The target was the Death on curing protein, or Doc toxin.

Target sequence: MKLTYTLEAVNDLIRLREFIEDKNPQAAQRIAKELIRGIKQLKSFPLMGVEVEEAPAPEMIRDLIIGGYIARYLVHSNEVYILRIWQHKEQRL

Starting antibody Fv, each chain numbered sequentially: VH: EVQLVQSGAEVKKPGESLKISCKGSGYTFTNLLIGWVRQMPGKGLEWMGIILIGESDTRYSPSFQGQVTISADKSITTAYLQWSSLKASDTAMYYCARVDFLAIYDYWGQGTLVTVSS VL: DIVMTQTPLSSPVTLGQPASISCRSSQSLEDDDGFILLSWLQQRPGQPPRLLIYDVSERFSGVPDRFSGSGAGTDFTLKISRVEAEDVGVYYCMQSTFNPSTFGGGTKVEIK

A model of the two together, with the target as the first chain:
């Protein structure tokens, strides 16, 4: 599978790294490595993320949970496009 | 927490079919990857293949391609390992293991002993 | 397939003394992003395998700090700084960097 980050996904990574780095620089590096490695597994298992039921083509758009983060991606033919990356909202008590 | 519970030990004759199971629990919303590993008596570990439960996405070791069938039932979060015709050389302990999103084999089932004898 | 060669095959160790287990791969285990997916598993007598070390040197949750991993390229080492009675068993290295995943042949650690 070909794996491509959109401009929006790259900007999401930069924003997340900068936000975390202001608070904890060592955590920012570790989280960036985990995100890249977790997303890379989509090259082997593109359907590992769960379908996004609200999306226009839910079987093509999926969310992969990586620790405290979500990567939303598109699967089409032999390609995976990383669309957005954000911090998973903490569950309420 | 993550738990993998395998079906019980089996005693079979050559030529019989067999399907053993590995049921996962303690998962949240992530699709489950399960790997299968063989350990022949007194021998080491051999990787057989891996399946993404919920999708028809299976990978086999070249040594086991065509020798076994790995399948799943998403509705009960269960992976299966199946033989259509057992051989005495299939006598072994079979383990399942979870593979996380970082490709780490972190939790292992208790094993299923399969004995195939005349 | 990547061949994983473990030495020694058997390691009898005096209680409280160190043990060192070597794992050598037939090719570099580093992928194009620099990740090395090398794990160490412990199998105590009569038990399933359990994860000790992942990513060459990272201890899995609940694993005592007397276990450490190191290595790069094709050469990897598991060390037990002070062997305890519960450390008896067979230790396996496993690579998952490249398909198919492959195991070393195992090293038996026993108290002499």
């Amino acid at each position: 599978m070909k794996l491509t980050y959109t401009l929006e996904a790259v900007n999401d990574l930069i924003r997340l790294r900068e936000f975390i780095e202001d608070k904890n620089p060592q955590a920012a590096q570790r989280i960036a490595k985990e995100l890249i490695r977790g997303i890379k597994q989509l090259k082997s298992f593109p359907l590992m993320g769960v379908e996004v039921e609200e999306a226009p083509a839910p079987e093509m758009i999926r969310d992969l949970i990586i620790g405290g983060y979500i990567a939303r991606y598109l699967v089409h033919s032999n390609e995976v496009y990383i669309l957005r990356i954000w911090q998973h909202k903490e569950q309420r008590l | 927490e993550v738990q993998l519970v395998q079906s019980g030990a089996e005693v079979k004759k050559p030529g019989e079919s067999l399907k053993i199971s590995c049921k996962g629990s303690g998962y949240t919303f992530t699709n489950l990857l399960i790997g299968w590993v063989r350990q022949m008596p007194g021998k080491g570990l051999e990787w057989m293949g891996i399946i993404l439960i919920g999708e028809s996405d299976t990978r086999y070791s070249p040594s086991f391609q065509g020798q076994v069938t790995i399948s799943a039932d998403k509705s009960i979060t269960t992976a299966y390992l199946q033989w259509s015709s057992l051989k005495a050389s299939d006598t072994a302990m079979y383990y399942c293991a979870r593979v996380d999103f970082l490709a780490i084999y972190d939790y292992w089932g208790q094993g299923t002993l399969v004995t195939v004898s005349s | 397939d990547i061949v994983m060669t473990q030495t020694p095959l058997s390691s009898p160790v005096t209680l409280g003394q160190p043990a060192s287990i070597s794992c050598r791969s037939s090719q570099s285990l580093e992928d194009d992003d620099g990740f090395i997916l090398l794990s160490w598993l412990q199998q105590r007598p009569g038990q399933p395998p359990r994860l000790l070390i992942y990513d060459v040197s990272e201890r899995f949750s609940g694993v005592p700090d007397r276990f450490s991993g190191s290595g790069a390229g094709t050469d990897f080492t598991l060390k037990i700084s002070r062997v305890e009675a519960e450390d008896v068993g067979v230790y396996y290295c496993m690579q998952s960097t490249f398909n198919p995943s492959t195991f070393g042949g195992g090293t038996k650690v026993e108290i002499k």

Nothing was measured in a lab: every structure and outcome here was a computer prediction.

## Mutant 1

We began with heavy-chain p.Phe29Ser + p.Phe101Ser. Phe29 had rested on Doc's Ile65, and Phe101 on its Ile66 and Gly67. The pair was predicted to strengthen binding and was kept. Ser29 only grazed Doc, while Ser101 hydrogen-bonded to the Ile65 backbone. Perhaps smaller side chains let the loops settle more comfortably.

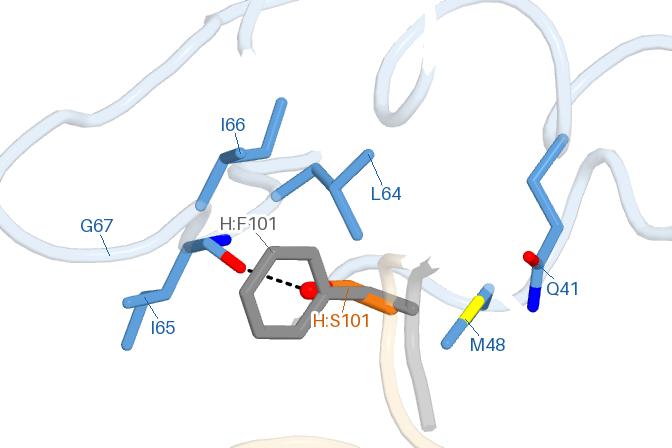
Heavy-chain p.Phe101Ser near Doc's Ile65, Ile66 and Gly67, with the old side chain gray, the new orange and target residues blue. Here and below, any dashes link polar atoms that lie close in one sampled model; the description keeps to bonds found in a majority of the models.

## Mutant 2

Next came heavy-chain p.Glu55Arg + p.Ala103Asp. Glu55 had touched Doc's Leu47 and salt-bridged its Arg62; Ala103's backbone had hydrogen-bonded to Doc's Gln41. In predicted binding, this mutant surpassed the best design so far and replaced it. Arg55 hydrogen-bonded to Doc's backbone at Leu47 and Gly49, and Asp103's side chain engaged Gln41. These gains may have outweighed placing a positive charge near Arg62.

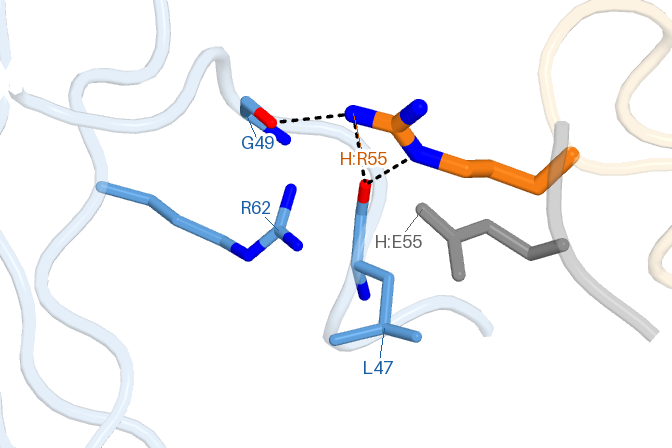
Heavy-chain p.Glu55Arg with Doc's Leu47, Gly49 and Arg62.

## Mutant 3

Heavy-chain p.Arg55Glu + p.Ser101Arg reverted that backbone-binding arginine and replaced a serine now only brushing Doc's helix. The variant was expected to bind more weakly and was dropped. Glu55 regained its salt bridge, but Arg101 pressed against Doc's Arg37, Gly38 and Gln41, and the antibody shifted. Heavy-chain Asp100 and Leu102 lost their backbone hydrogen bonds, suggesting crowding.

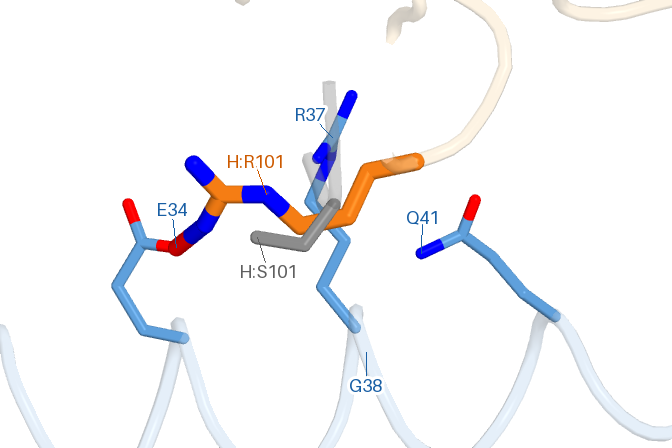
Heavy-chain p.Ser101Arg with Doc's Arg37, Gly38 and Gln41.

## Mutant 4

What about heavy-chain p.Thr30Ile + p.Leu33Tyr? Thr30 had no lasting contact, while Leu33 lay against Doc's Phe45 and Met48. With these mutations, the antibody was predicted to bind far worse, so neither stayed. No reliable complex emerged. Tyrosine may have been too large or polar for that hydrophobic patch, but there were no contacts to check.

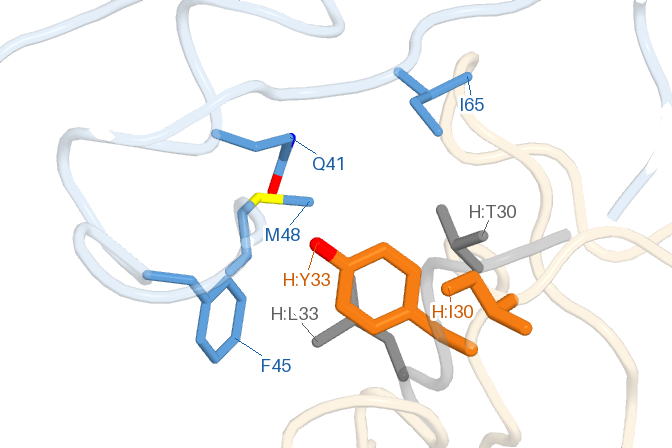
Heavy-chain p.Thr30Ile + p.Leu33Tyr with Doc's Gln41, Phe45, Met48 and Ile65.

## Mutant 5

Heavy-chain p.Thr30Leu + light-chain p.Asp55Gly changed the same threonine and an aspartate that salt-bridged Doc's Lys33 and Arg37. The pair greatly weakened predicted binding and was discarded. Again, the antibody could not be placed confidently. Losing the negative charge facing that basic helix seemed the likelier cause.

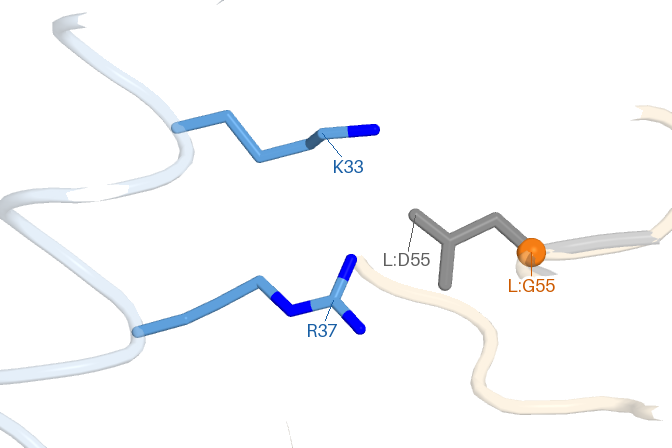
Light-chain p.Asp55Gly, laid onto the earlier design's pose, with Doc's Lys33 and Arg37.

## Mutant 6

Then came heavy-chain p.Asp100Asn + light-chain p.Leu37Ile. Asp100's backbone had hydrogen-bonded to Doc's Gln41, and Leu37 had leaned on Doc's Arg37. For modelled binding, the result was superior to the best design so far and was carried forward. Both contacts persisted, while heavy-chain Arg55 lost its hydrogen bonds, so the contacts did not explain the gain.

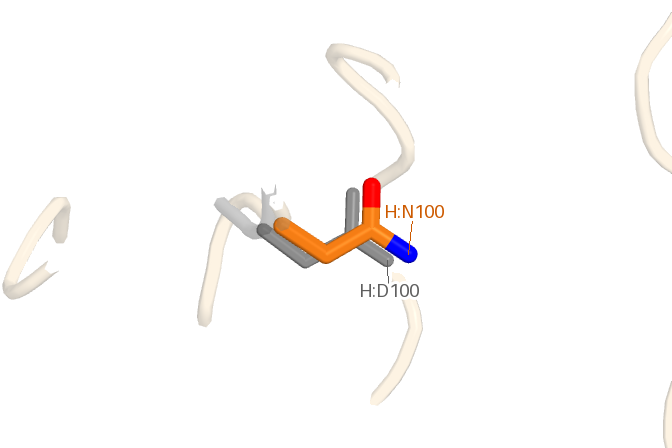
Heavy-chain p.Asp100Asn, with no Doc residue close enough to draw.

## Mutant 7

Heavy-chain p.Leu33Phe + p.Arg59Ser altered residues lying on Doc's Phe45. Leu33 also touched Doc's Met48, and Arg59 hydrogen-bonded to its Ser44 backbone. This variant showed weaker computed binding and was set aside. Phe33 kept leucine's partners and reached Doc's Gln41, but Ser59 made no stable contact. Either losing arginine's reach or adding the ring could have been responsible.

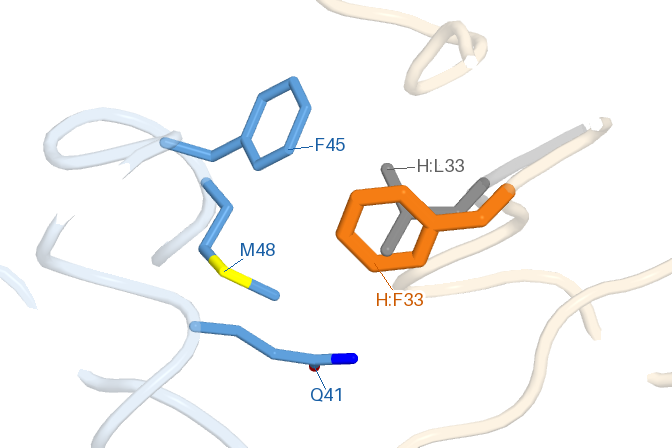
Heavy-chain p.Leu33Phe with Doc's Gln41, Phe45 and Met48.

## Mutant 8

Heavy-chain p.Leu33Ile + light-chain p.Phe35Tyr changed that leucine again, along with a ring lying across Doc's Lys33, Ile36 and Arg37. The antibody was expected to bind about equally well, and the best design so far stood. Ile33 held Doc's Phe45 but lost Met48, while Tyr35 kept the ring's contacts. Similar chemistry apparently sufficed.

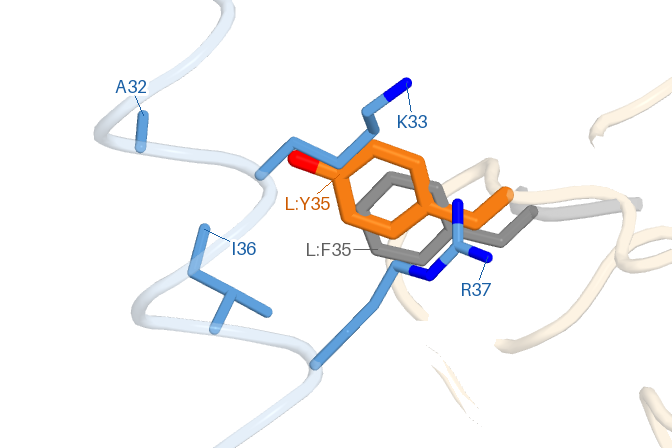
Light-chain p.Phe35Tyr with Doc's Lys33, Ile36 and Arg37.

## Mutant 9

Next was heavy-chain p.Ser101Tyr + light-chain p.Asp33Glu. Ser101 had hydrogen-bonded to Doc's Gly38, backbone to backbone, and Asp33 had salt-bridged Doc's Lys40. The mutations sharply weakened modelled binding and were rejected. Tyr101 lay on Doc's Ile66 and Gly67, like the original phenylalanine, and Glu33 touched Lys40 without bridging it. The new packing probably could not repay the lost polar bonds.

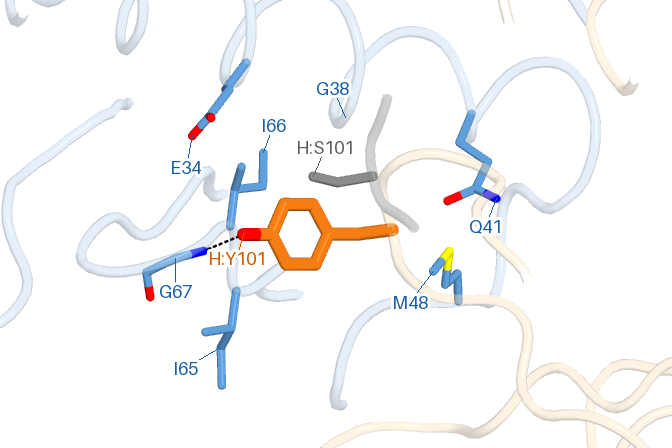
Heavy-chain p.Ser101Tyr with Doc's Gly38, Ile66 and Gly67.

## Mutant 10

Heavy-chain p.Arg59His + light-chain p.Phe35Glu replaced the arginine on Doc's Ser44 and Phe45, and the ring on its helix. Predicted binding was inferior to that of the best design so far, which stayed. His59 preserved arginine's contacts, whereas Glu35 traded the ring's packing for a salt bridge with Doc's Arg37. That hinted that covering this surface mattered more than matching its charge.

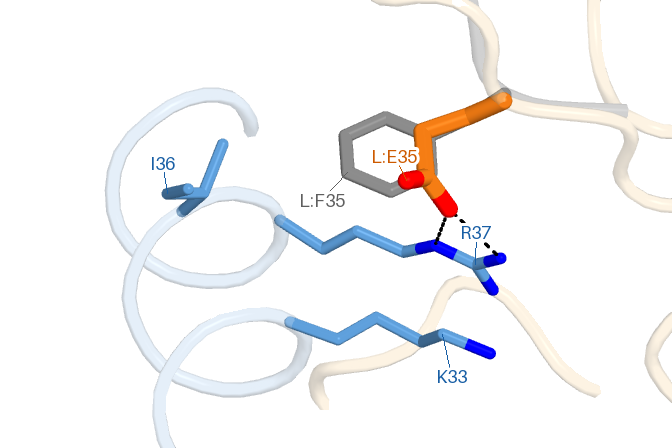
Light-chain p.Phe35Glu with Doc's Lys33, Ile36 and Arg37.

## Mutant 11

In heavy-chain p.Asn31Thr + light-chain p.Phe35Trp, that same ring grew, and an asparagine touching Doc's Met48 changed too. The variant was expected to bind on par with the best design so far and was not adopted. Thr31 still touched Met48, and Trp35 covered Doc's Lys33 and Arg37, though not Ile36. Another aromatic seemed an adequate substitute.

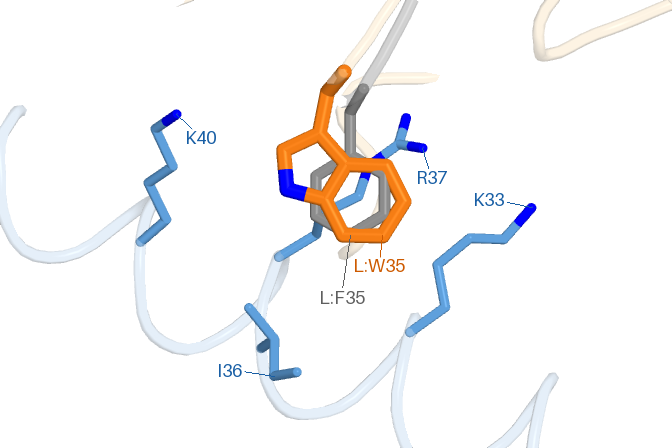
Light-chain p.Phe35Trp with Doc's Lys33, Ile36, Arg37 and Lys40.

## Mutant 12

Heavy-chain p.Ser101Gln + light-chain p.Phe35Asp swapped the serine bonded to Doc's Gly38 and the helix-covering ring. With both made, the antibody was predicted to bind worse, and neither was kept. Gln101 bonded to Doc's Ile65 backbone instead. Asp35 bridged Doc's Lys40, but light-chain Asp32 lost its own bridge there. Packing had apparently been sacrificed merely to relocate a salt bridge.

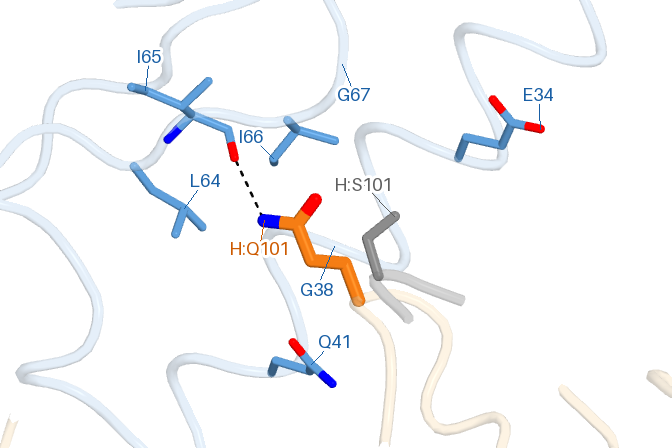
Heavy-chain p.Ser101Gln with Doc's Gly38, Ile65 and Ile66.

## Mutant 13

And heavy-chain p.Asp57Phe + light-chain p.Phe35Asp? Asp57 had sat against Doc's Phe45, and Phe35 across the helix. This pair weakened computed binding and was dropped. Asp35 again took over Doc's Lys40 from light-chain Asp32. Phe57 touched Phe45, but heavy-chain Arg59 lost hold of Doc, perhaps displaced by the ring. Either site could have contributed.

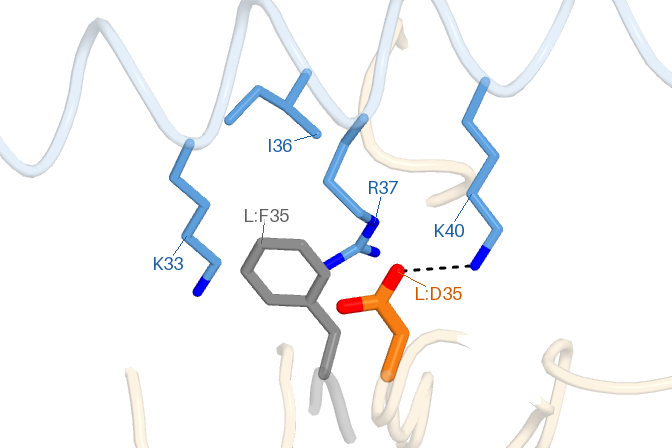
Light-chain p.Phe35Asp with Doc's Lys33, Ile36, Arg37 and Lys40.

## Mutant 14

Heavy-chain p.Thr30Leu + light-chain p.Asn99Thr took us to the margins: Thr30 had no regular partner, and Asn99 only skimmed Doc's Ser44. In predicted binding, the mutant roughly matched the best design so far, which remained. Neither new residue engaged Doc consistently. Since Leu30 was tolerated here, mutant 5 had probably suffered from losing light-chain Asp55.

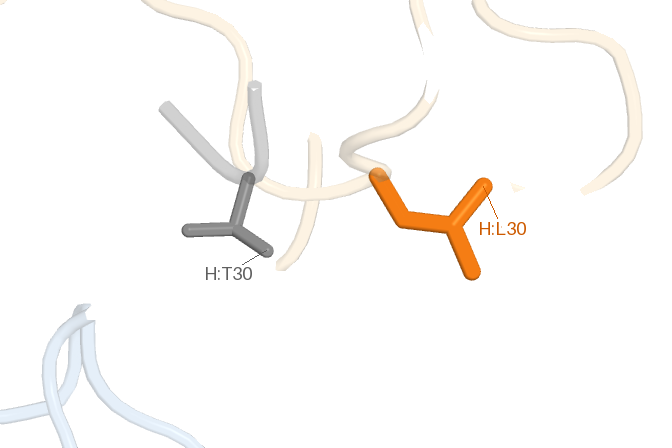
Heavy-chain p.Thr30Leu, with the old binder laid onto the new pose and no Doc residue near enough to draw.

## Mutant 15

Heavy-chain p.Ile53Val + p.Asp57Glu shortened an isoleucine with no persistent contact and lengthened the acid against Doc's Phe45. The variant was predicted to bind more strongly and was kept. Val53 stayed clear of Doc, Glu57 still touched Phe45, and heavy-chain Arg55 regained its bond to Doc's Leu47 backbone. That bond had also returned in losing mutants, so the contacts left the gain unexplained.

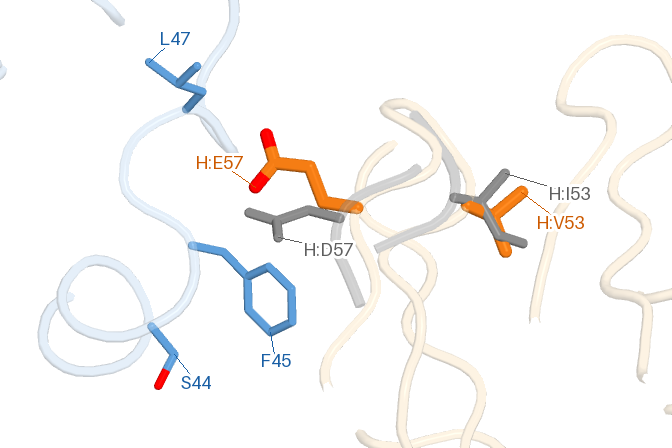
Heavy-chain p.Ile53Val + p.Asp57Glu with Doc's Ser44, Phe45 and Leu47.

## What the predictions favored

Mutant 15 was the overall best, with far better predicted binding than the start. It carried heavy-chain p.Phe29Ser + p.Ile53Val + p.Glu55Arg + p.Asp57Glu + p.Asp100Asn + p.Phe101Ser + p.Ala103Asp and light-chain p.Leu37Ile.

Its sequence: VH: EVQLVQSGAEVKKPGESLKISCKGSGYTSTNLLIGWVRQMPGKGLEWMGIILVGRSETRYSPSFQGQVTISADKSITTAYLQWSSLKASDTAMYYCARVNSLDIYDYWGQGTLVTVSS VL: DIVMTQTPLSSPVTLGQPASISCRSSQSLEDDDGFIILSWLQQRPGQPPRLLIYDVSERFSGVPDRFSGSGAGTDFTLKISRVEAEDVGVYYCMQSTFNPSTFGGGTKVEIK

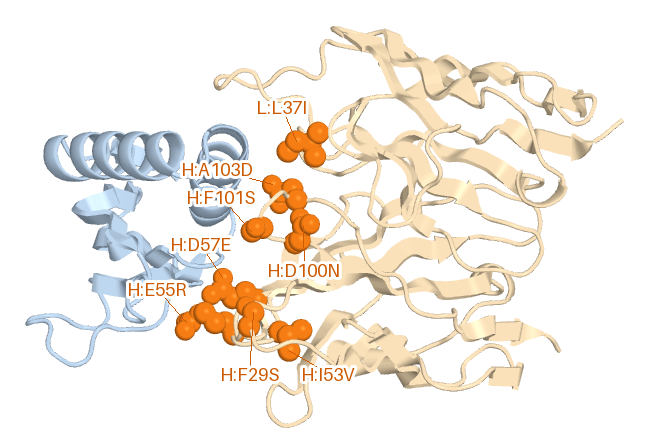
The final complex, with Doc pale blue, the antibody pale orange and side chains differing from the start as orange spheres.

So what did Doc want? Because mutations came in pairs, each position's preference remained an inference.

On the light chain, the predictions favored acids facing Doc's basic helix: Asp31, Asp32 and Asp33 for its Lys40, and Asp55 for its Lys33 and Arg37. Light-chain position 35, however, suited an aromatic ring, with aliphatic Ile37 nearby.

On the heavy chain, they favored aliphatic residues at 33, 50 and 52 against Doc's Phe45 and Met48 patch, bordered by the antibody's Arg55, Glu57 and Arg59. Small heavy-chain Ser101 seemed to let its loop's backbone, from Asn100 to Leu102, hydrogen-bond to the helix, while Asp103 engaged Doc's Gln41.

They disfavored mutants with bulk at heavy-chain 101, rings at heavy-chain 33 or 57, serine at heavy-chain 59, acids at light-chain 35, or lost salt bridges at light-chain 33 or 55.